Nanobody variants directed against PatD

The target is the heterocyst frequency control protein PatD from Leptolyngbyales. Its binding site comprises two helical stretches, Gln59 to Glu69 and Asp102 to Leu115, together with nearby loop residues, including the N-terminus and the C-terminal tail from Gly116 to Pro124. All structures and binding effects are model predictions, and experiments might show otherwise.

Target sequence: MLTNVHQQAYQVFKHKVEILGGALDQDDRATLSTAIAELQPWFQTQLLTLSIDDLDPVQQQQVQSYQVEMNKQLRLLAMDSLFLQAARQSATAGQRQEQIRDRVSTLIRYCDALLGTDDSSKLP

Starting nanobody sequence: QLQLVESGGGLVQAGGSMRLSCAASRNLLGYIVGWHRQAPGKQRELVAKIAPYKIDYADSVKGRFTISRDNTKNTVYLQMNSLKVEDTAVYYCAARVAFSDDAYWGQGTQVTVSS

In silico complex, binder last:
Amino acid sequence: MLTNVHQQAYQVFKHKVEILGGALDQDDRATLSTAIAELQPWFQTQLLTLSIDDLDPVQQQQVQSYQVEMNKQLRLLAMDSLFLQAARQSATAGQRQEQIRDRVSTLIRYCDALLGTDDSSKLP
Amino acid sequence: QLQLVESGGGLVQAGGSMRLSCAASRNLLGYIVGWHRQAPGKQRELVAKIAPYKIDYADSVKGRFTISRDNTKNTVYLQMNSLKVEDTAVYYCAARVAFSDDAYWGQGTQVTVSS
Repeated sequence: MLTNVHQQAYQVFKHKVEILGGALDQDDRATLSTAIAELQPWFQTQLLTLSIDDLDPVQQQQVQSYQVEMNKQLRLLAMDSLFLQAARQSATAGQRQEQIRDRVSTLIRYCDALLGTDDSSKLP
Repeated sequence: QLQLVESGGGLVQAGGSMRLSCAASRNLLGYIVGWHRQAPGKQRELVAKIAPYKIDYADSVKGRFTISRDNTKNTVYLQMNSLKVEDTAVYYCAARVAFSDDAYWGQGTQVTVSS
């Protein structure tokens, strides 16, 4: 389970991703581009710099795995934003919008996994 | 939608080993994944669960079964050692995300342990 500082950082990050999703839903490309451009530096400076030494080794490995995958999604998200801005055809723009939507959903899923408490009685 | 397909089941003699695979249509990172089993005439029971911070096992399989995840292959495994006749069941893979009651289920794979 994450410390309070980590929980707050992931909640802020999740909120930033949700704002990005809202801009995508409204087809507000200026807001979307700005949100994406600000997200990766924030993740790098405000979240990846937090120490996880208080977690046991298994938990440290799990958090690191999420952080690696989140960083990958953020790099791909930045590239998708560039392609969306360059798109001249509605079909191509629609494909990029759906890719961005999937990355937003994925990032939220990662945040929720790290923020969720494990309930061993709750498995389908 | 997430799709799950179990494989690796079959016939094995008591004392033997077998590994089940649960292949997913997308990356399972961020999912809580479990193996369940249902023996003839019995209710489905949780066998093993892998969540971000915890791995849980049913008491009847502790020390004999190991759940693991390979995110590069979108696959969760159940390694079953020291198999017993009472381990005979259809084994199902299930997955859900945190904060959700919705679950995705595979179709199951038969494991038969003969004496």

Residues are numbered sequentially along each chain, not by an antibody scheme. Each design is made from, and compared with, the best design so far, called the template.

Design 1. R96H+F99L alters two residues in the binder's CDR3. Arg96 hydrogen-bonds to the backbone of target Lys122 and lies against Lys122 and Pro124, while Phe99 rests on target Asp112 and Gly116. The design scores below the template. No reliable binding pose is obtained; histidine may fall short of the target's tail, but the two mutations cannot be judged separately.

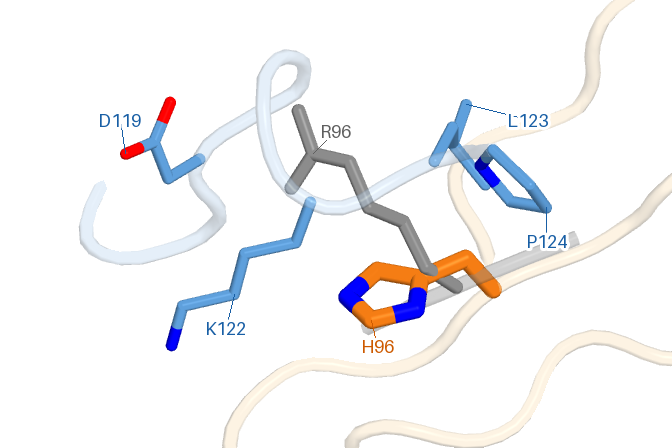
R96H, with the old side chain in gray, the new one in orange and target Asp119, Lys122, Leu123 and Pro124 in blue. Only one of the repeated predictions is pictured each time, with dashes for its possible hydrogen bonds; the description keeps to bonds found in a majority of the models.

Design 2. L29V changes a CDR1 leucine that contacts target Tyr66, Glu69 and Tyr110 and hydrogen-bonds through its backbone to target Arg109. The mutation is predicted to be severely damaging. The binder cannot be placed with confidence, and the shorter, β-branched valine is probably unable to bridge the two helices as leucine does.

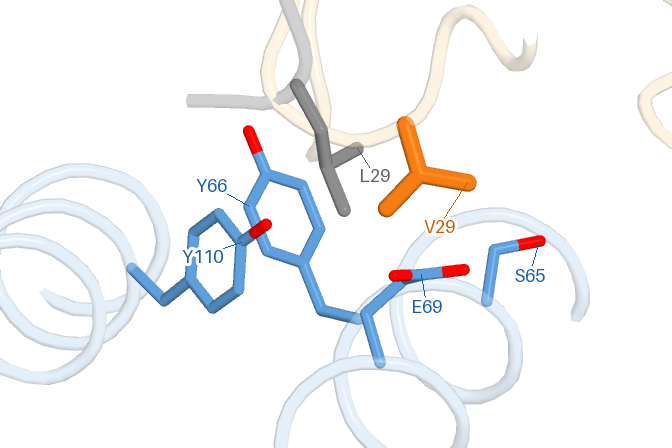
L29V beside target Ser65, Tyr66, Glu69 and Tyr110.

Design 3. P52K replaces a CDR2 proline seated against target Tyr66 and Ala113. This design scores far below the template. Its pose is uncertain, but a likely cost is the burial of a charged amine in a largely nonpolar patch between the helices.

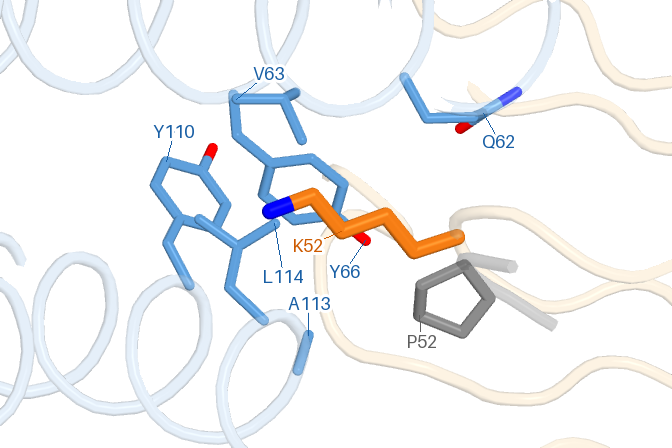
P52K, laid onto the template's pose, with target Gln62, Val63, Tyr66, Tyr110, Ala113 and Leu114.

Design 4. G34M adds a side chain in CDR1 where glycine only grazes target Leu123. The change is predicted to be damaging. No dependable pose emerges; methionine may fill space that the target's tail would otherwise occupy.

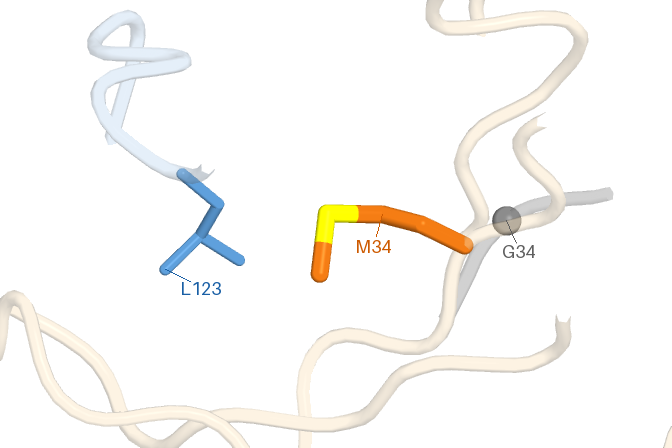
G34M next to target Leu123.

Design 5. Y31R exchanges a CDR1 tyrosine that lies against target Arg109. The result scores below the template. New contacts cannot be assigned reliably, although placing one arginine beside another plausibly causes repulsion where an aromatic ring would not.

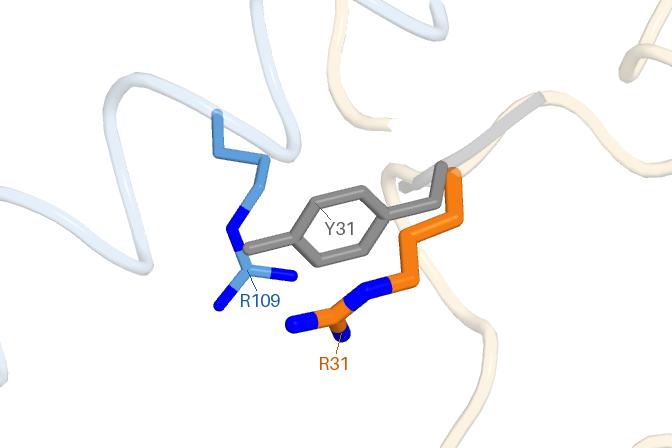
Y31R with target Arg109.

Design 6. A103F enlarges a CDR3 alanine in contact with target Pro124. The prediction is that this is strongly damaging. There is no convincing pose to inspect, but the phenyl ring may crowd the end of the target's tail.

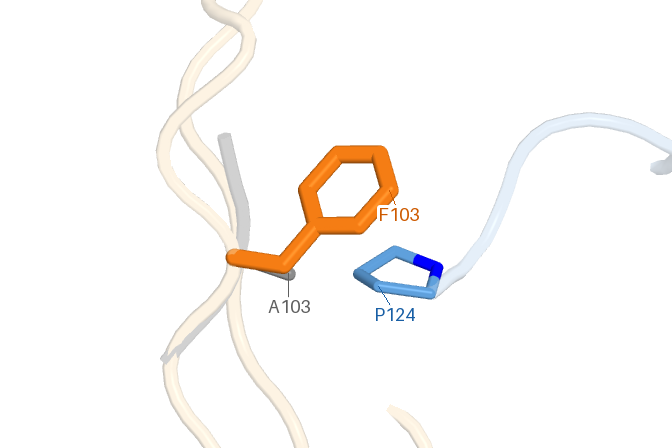
A103F, superimposed on the template's pose, near target Pro124.

Design 7. F99G removes the CDR3 ring that rests on target Asp112 and Gly116. The design scores above the starting sequence and replaces it as the template. Gly99 only brushes target Asp112, and contacts shift elsewhere: binder Leu29 gains target Ser65, binder Pro52 gains target Leu114, and the backbone of binder Tyr53 hydrogen-bonds to target Gln59. Binder Arg26 loses its salt bridge to target Asp102, and target Arg109 loses its contacts with binder Leu29 and Tyr31. A smaller, more flexible residue may let the nanobody settle more comfortably against the helices.

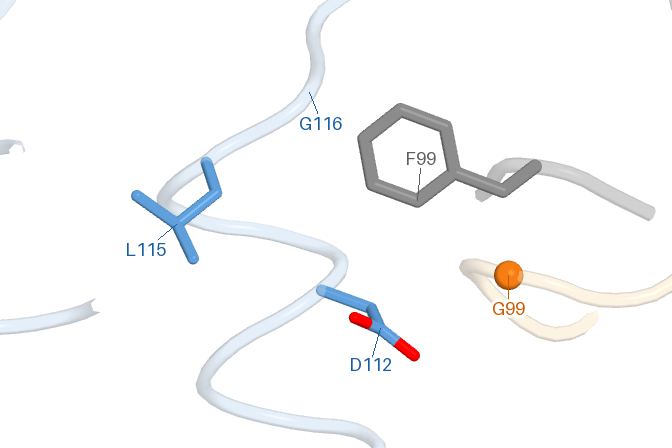
F99G alongside target Asp112, Leu115 and Gly116.

Design 8. R96E reverses the charge of binder Arg96, which now forms a salt bridge with target Asp119 and lies along target Lys122, Leu123 and Pro124. It scores far below the template. The complex is not modelled with confidence; glutamate would forfeit the salt bridge and is probably repelled by the tail's aspartates.

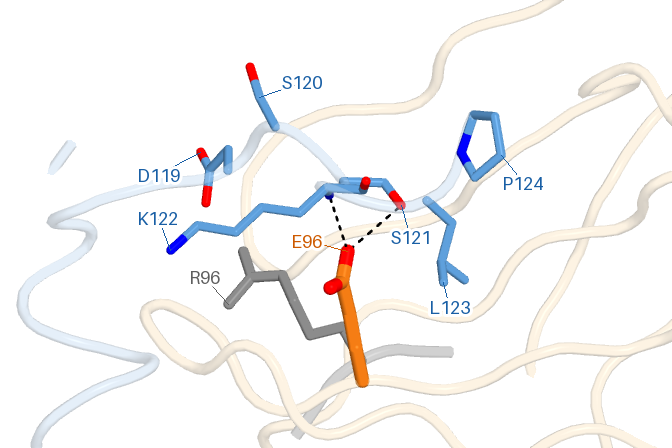
R96E with target residues Asp119 through Pro124.

Design 9. K49F replaces a CDR2 lysine that hydrogen-bonds to the backbone of target Asp119 and touches target Pro124. The substitution is predicted to be highly damaging. No trustworthy pose results. Phenylalanine cannot donate that hydrogen bond, and its rigid ring may fit poorly against this polar segment.

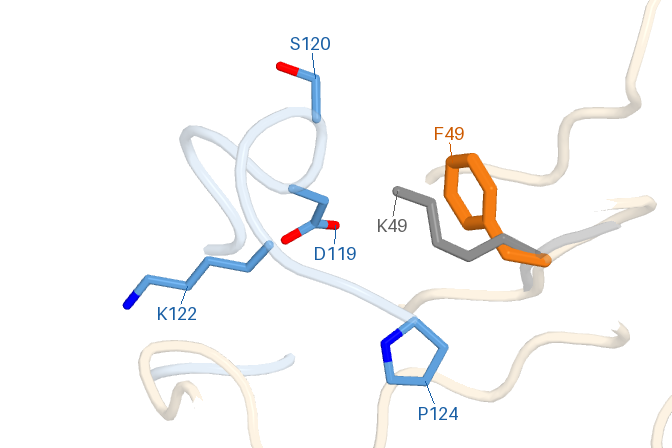
K49F, laid onto the template's pose, with target Asp119, Ser120, Lys122 and Pro124.

Design 10. P52M+Y53N changes adjacent CDR2 residues. Pro52 contacts target Tyr66, Ala113 and Leu114; Tyr53 contacts target Met1, Leu2 and Leu114, and its backbone bonds to target Gln59. Together the mutations score below the template. Met52 keeps the proline's partners and adds target Gln62 and Val63, whereas Asn53 makes only glancing contacts. Losing the aromatic packing may outweigh the added reach, though contacts also shift elsewhere and neither mutation is tested alone.

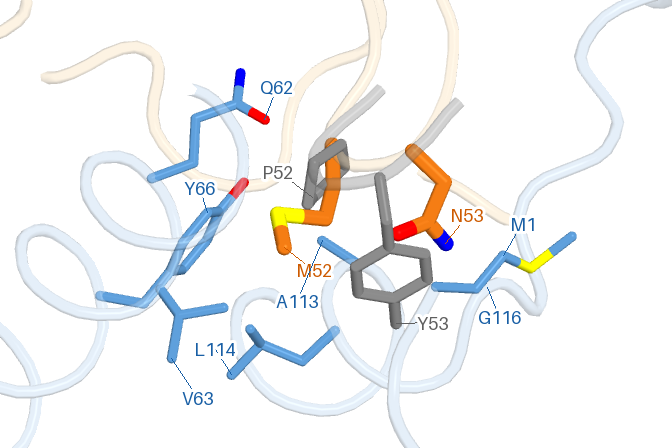
P52M+Y53N among target Met1, Gln62, Val63, Tyr66, Ala113, Leu114 and Gly116.

Design 11. G99R puts a long, charged side chain on the CDR3 glycine that skims target Asp112. The mutation is predicted to be damaging. Arg99 forms a salt bridge with that aspartate but also approaches the like charge of target Lys14, and binder Pro52 loses target Leu114, among other shifts. Since glycine outscores both phenylalanine and arginine, small size or flexibility seems to matter more here than direct contact.

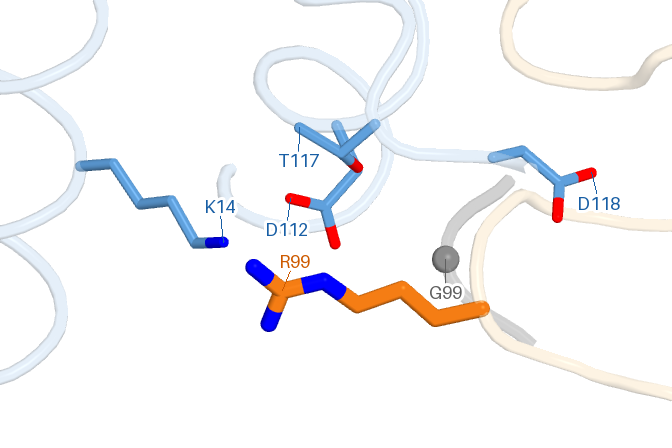
G99R near target Lys14, Asp112, Thr117 and Asp118.

Design 12. I32V+P52L shortens a CDR1 isoleucine in marginal contact with target Asp119 and Pro124, and replaces the CDR2 proline lying on target Tyr66, Ala113 and Leu114. The pair is predicted to be advantageous, and both mutations enter the template. Leu52 packs against target Gln62, Val63, Tyr66 and Leu114, while Val32 scarcely reaches target Asp118. The backbone of binder Leu29 also regains its bond to target Arg109. Leucine plausibly fills the nonpolar patch better, although this design alone cannot apportion the gain.

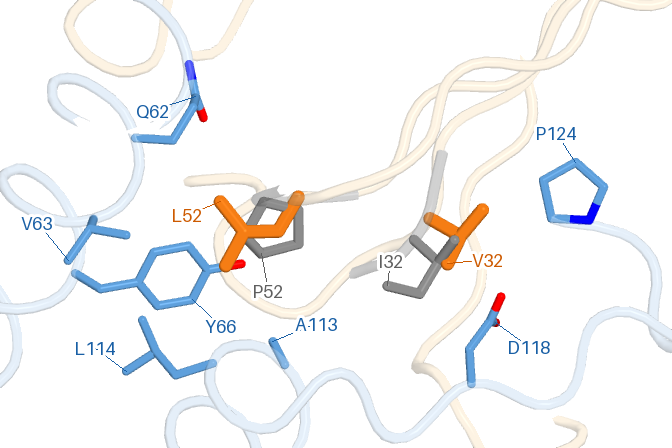
I32V+P52L with target Gln62, Val63, Tyr66, Leu114, Asp118 and Pro124.

Design 13. L29K+Y53T alters CDR1 and CDR2. Leu29 sits among target Ser65, Tyr66, Glu69 and Tyr110; Tyr53 contacts target Met1, Leu114 and Gly116 and hydrogen-bonds to the Leu114 backbone. The design scores far below the template. Its pose is unresolved. Burying a charge at position 29 and removing the ring at position 53 could each contribute.

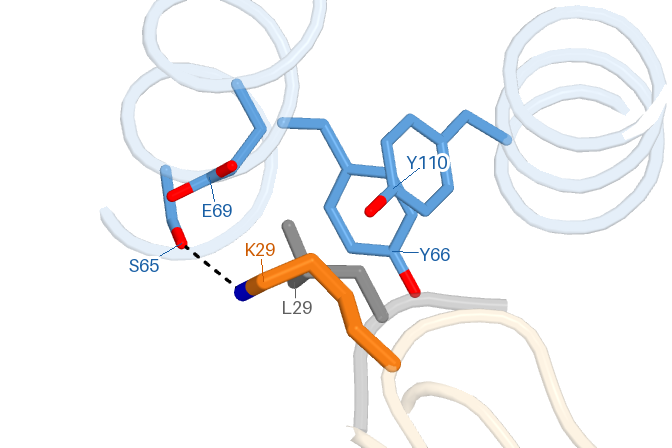
L29K beside target Ser65, Tyr66, Glu69 and Tyr110.

Design 14. V32I returns isoleucine to the CDR1 position where valine lightly touches target Asp118. It scores above the template and is carried forward. Ile32 makes only slight contact with target Asp118 and Pro124, but binder Lys49 now meets target Pro124 and binder Ala98 meets target Asp112, suggesting an indirect benefit. This sequence differs from design 7 only by P52L, so the advantage over that design belongs to Leu52.

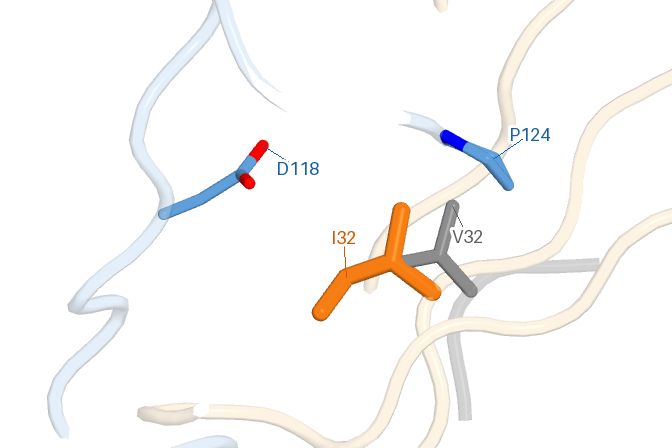
V32I with target Asp118 and Pro124.

Design 15. V97A trims a CDR3 valine that leans on target Arg109. The change is predicted to be advantageous and joins the template. Ala97 keeps the same partner, while binder Arg96 loses a hydrogen bond to the backbone of target Leu123. These contacts do not explain the improvement.

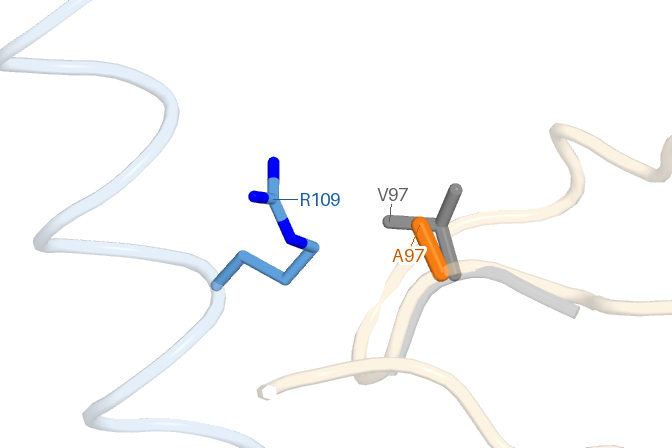
V97A next to target Arg109.

Design 16. I32W introduces an indole in CDR1, where isoleucine now rests against target Asp118. This design scores below the template. Trp32 hydrogen-bonds to target Asp118 and contacts target Ser120 and Pro124, and binder Lys49 and Ala98 also gain contacts with the tail. The added contacts do not account for the result; possibly the bulky ring holds the tail in a less favorable arrangement.

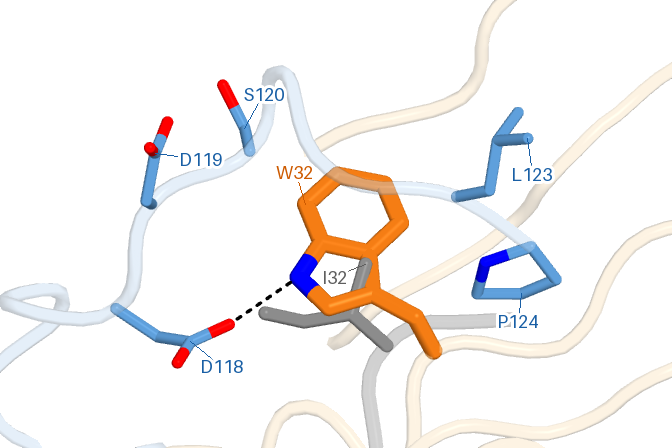
I32W among target Asp118, Asp119, Ser120, Leu123 and Pro124.

The best design overall is design 15, which carries P52L+V97A+F99G. It scores far above the starting nanobody, and its interface is predicted with confidence.

Final sequence: QLQLVESGGGLVQAGGSMRLSCAASRNLLGYIVGWHRQAPGKQRELVAKIALYKIDYADSVKGRFTISRDNTKNTVYLQMNSLKVEDTAVYYCAARAAGSDDAYWGQGTQVTVSS

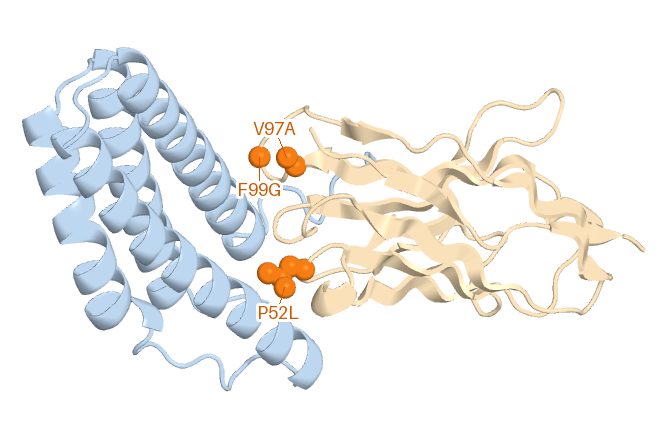
The final complex, with the target in pale blue, the binder in pale orange and the side chains that differ from the start as orange spheres.

Against PatD, the predictions favor a binder that covers the two helices with nonpolar side chains. Binder Leu29 spans target Tyr66 and Tyr110, and binder Leu52 fills the patch formed by target Val63, Tyr66 and Leu114. Valine at position 29 and lysine at position 52 are strongly disfavored. Binder Tyr31 is preferred to arginine beside target Arg109. Binder Tyr53, against target Met1 and Leu114, also appears worth keeping, although it is replaced only in double mutants.

Near the target's tail, the predictions favor retaining binder Lys49 and Arg96 over phenylalanine and glutamate, respectively, even though Lys49 is not a clear contact in the final complex. Binder position 32 is best served by isoleucine, intermediate in size between valine and tryptophan. Small residues are preferred at binder Gly34, Ala97, Gly99 and Ala103, where the larger side chains tested all score lower, even one that adds a salt bridge.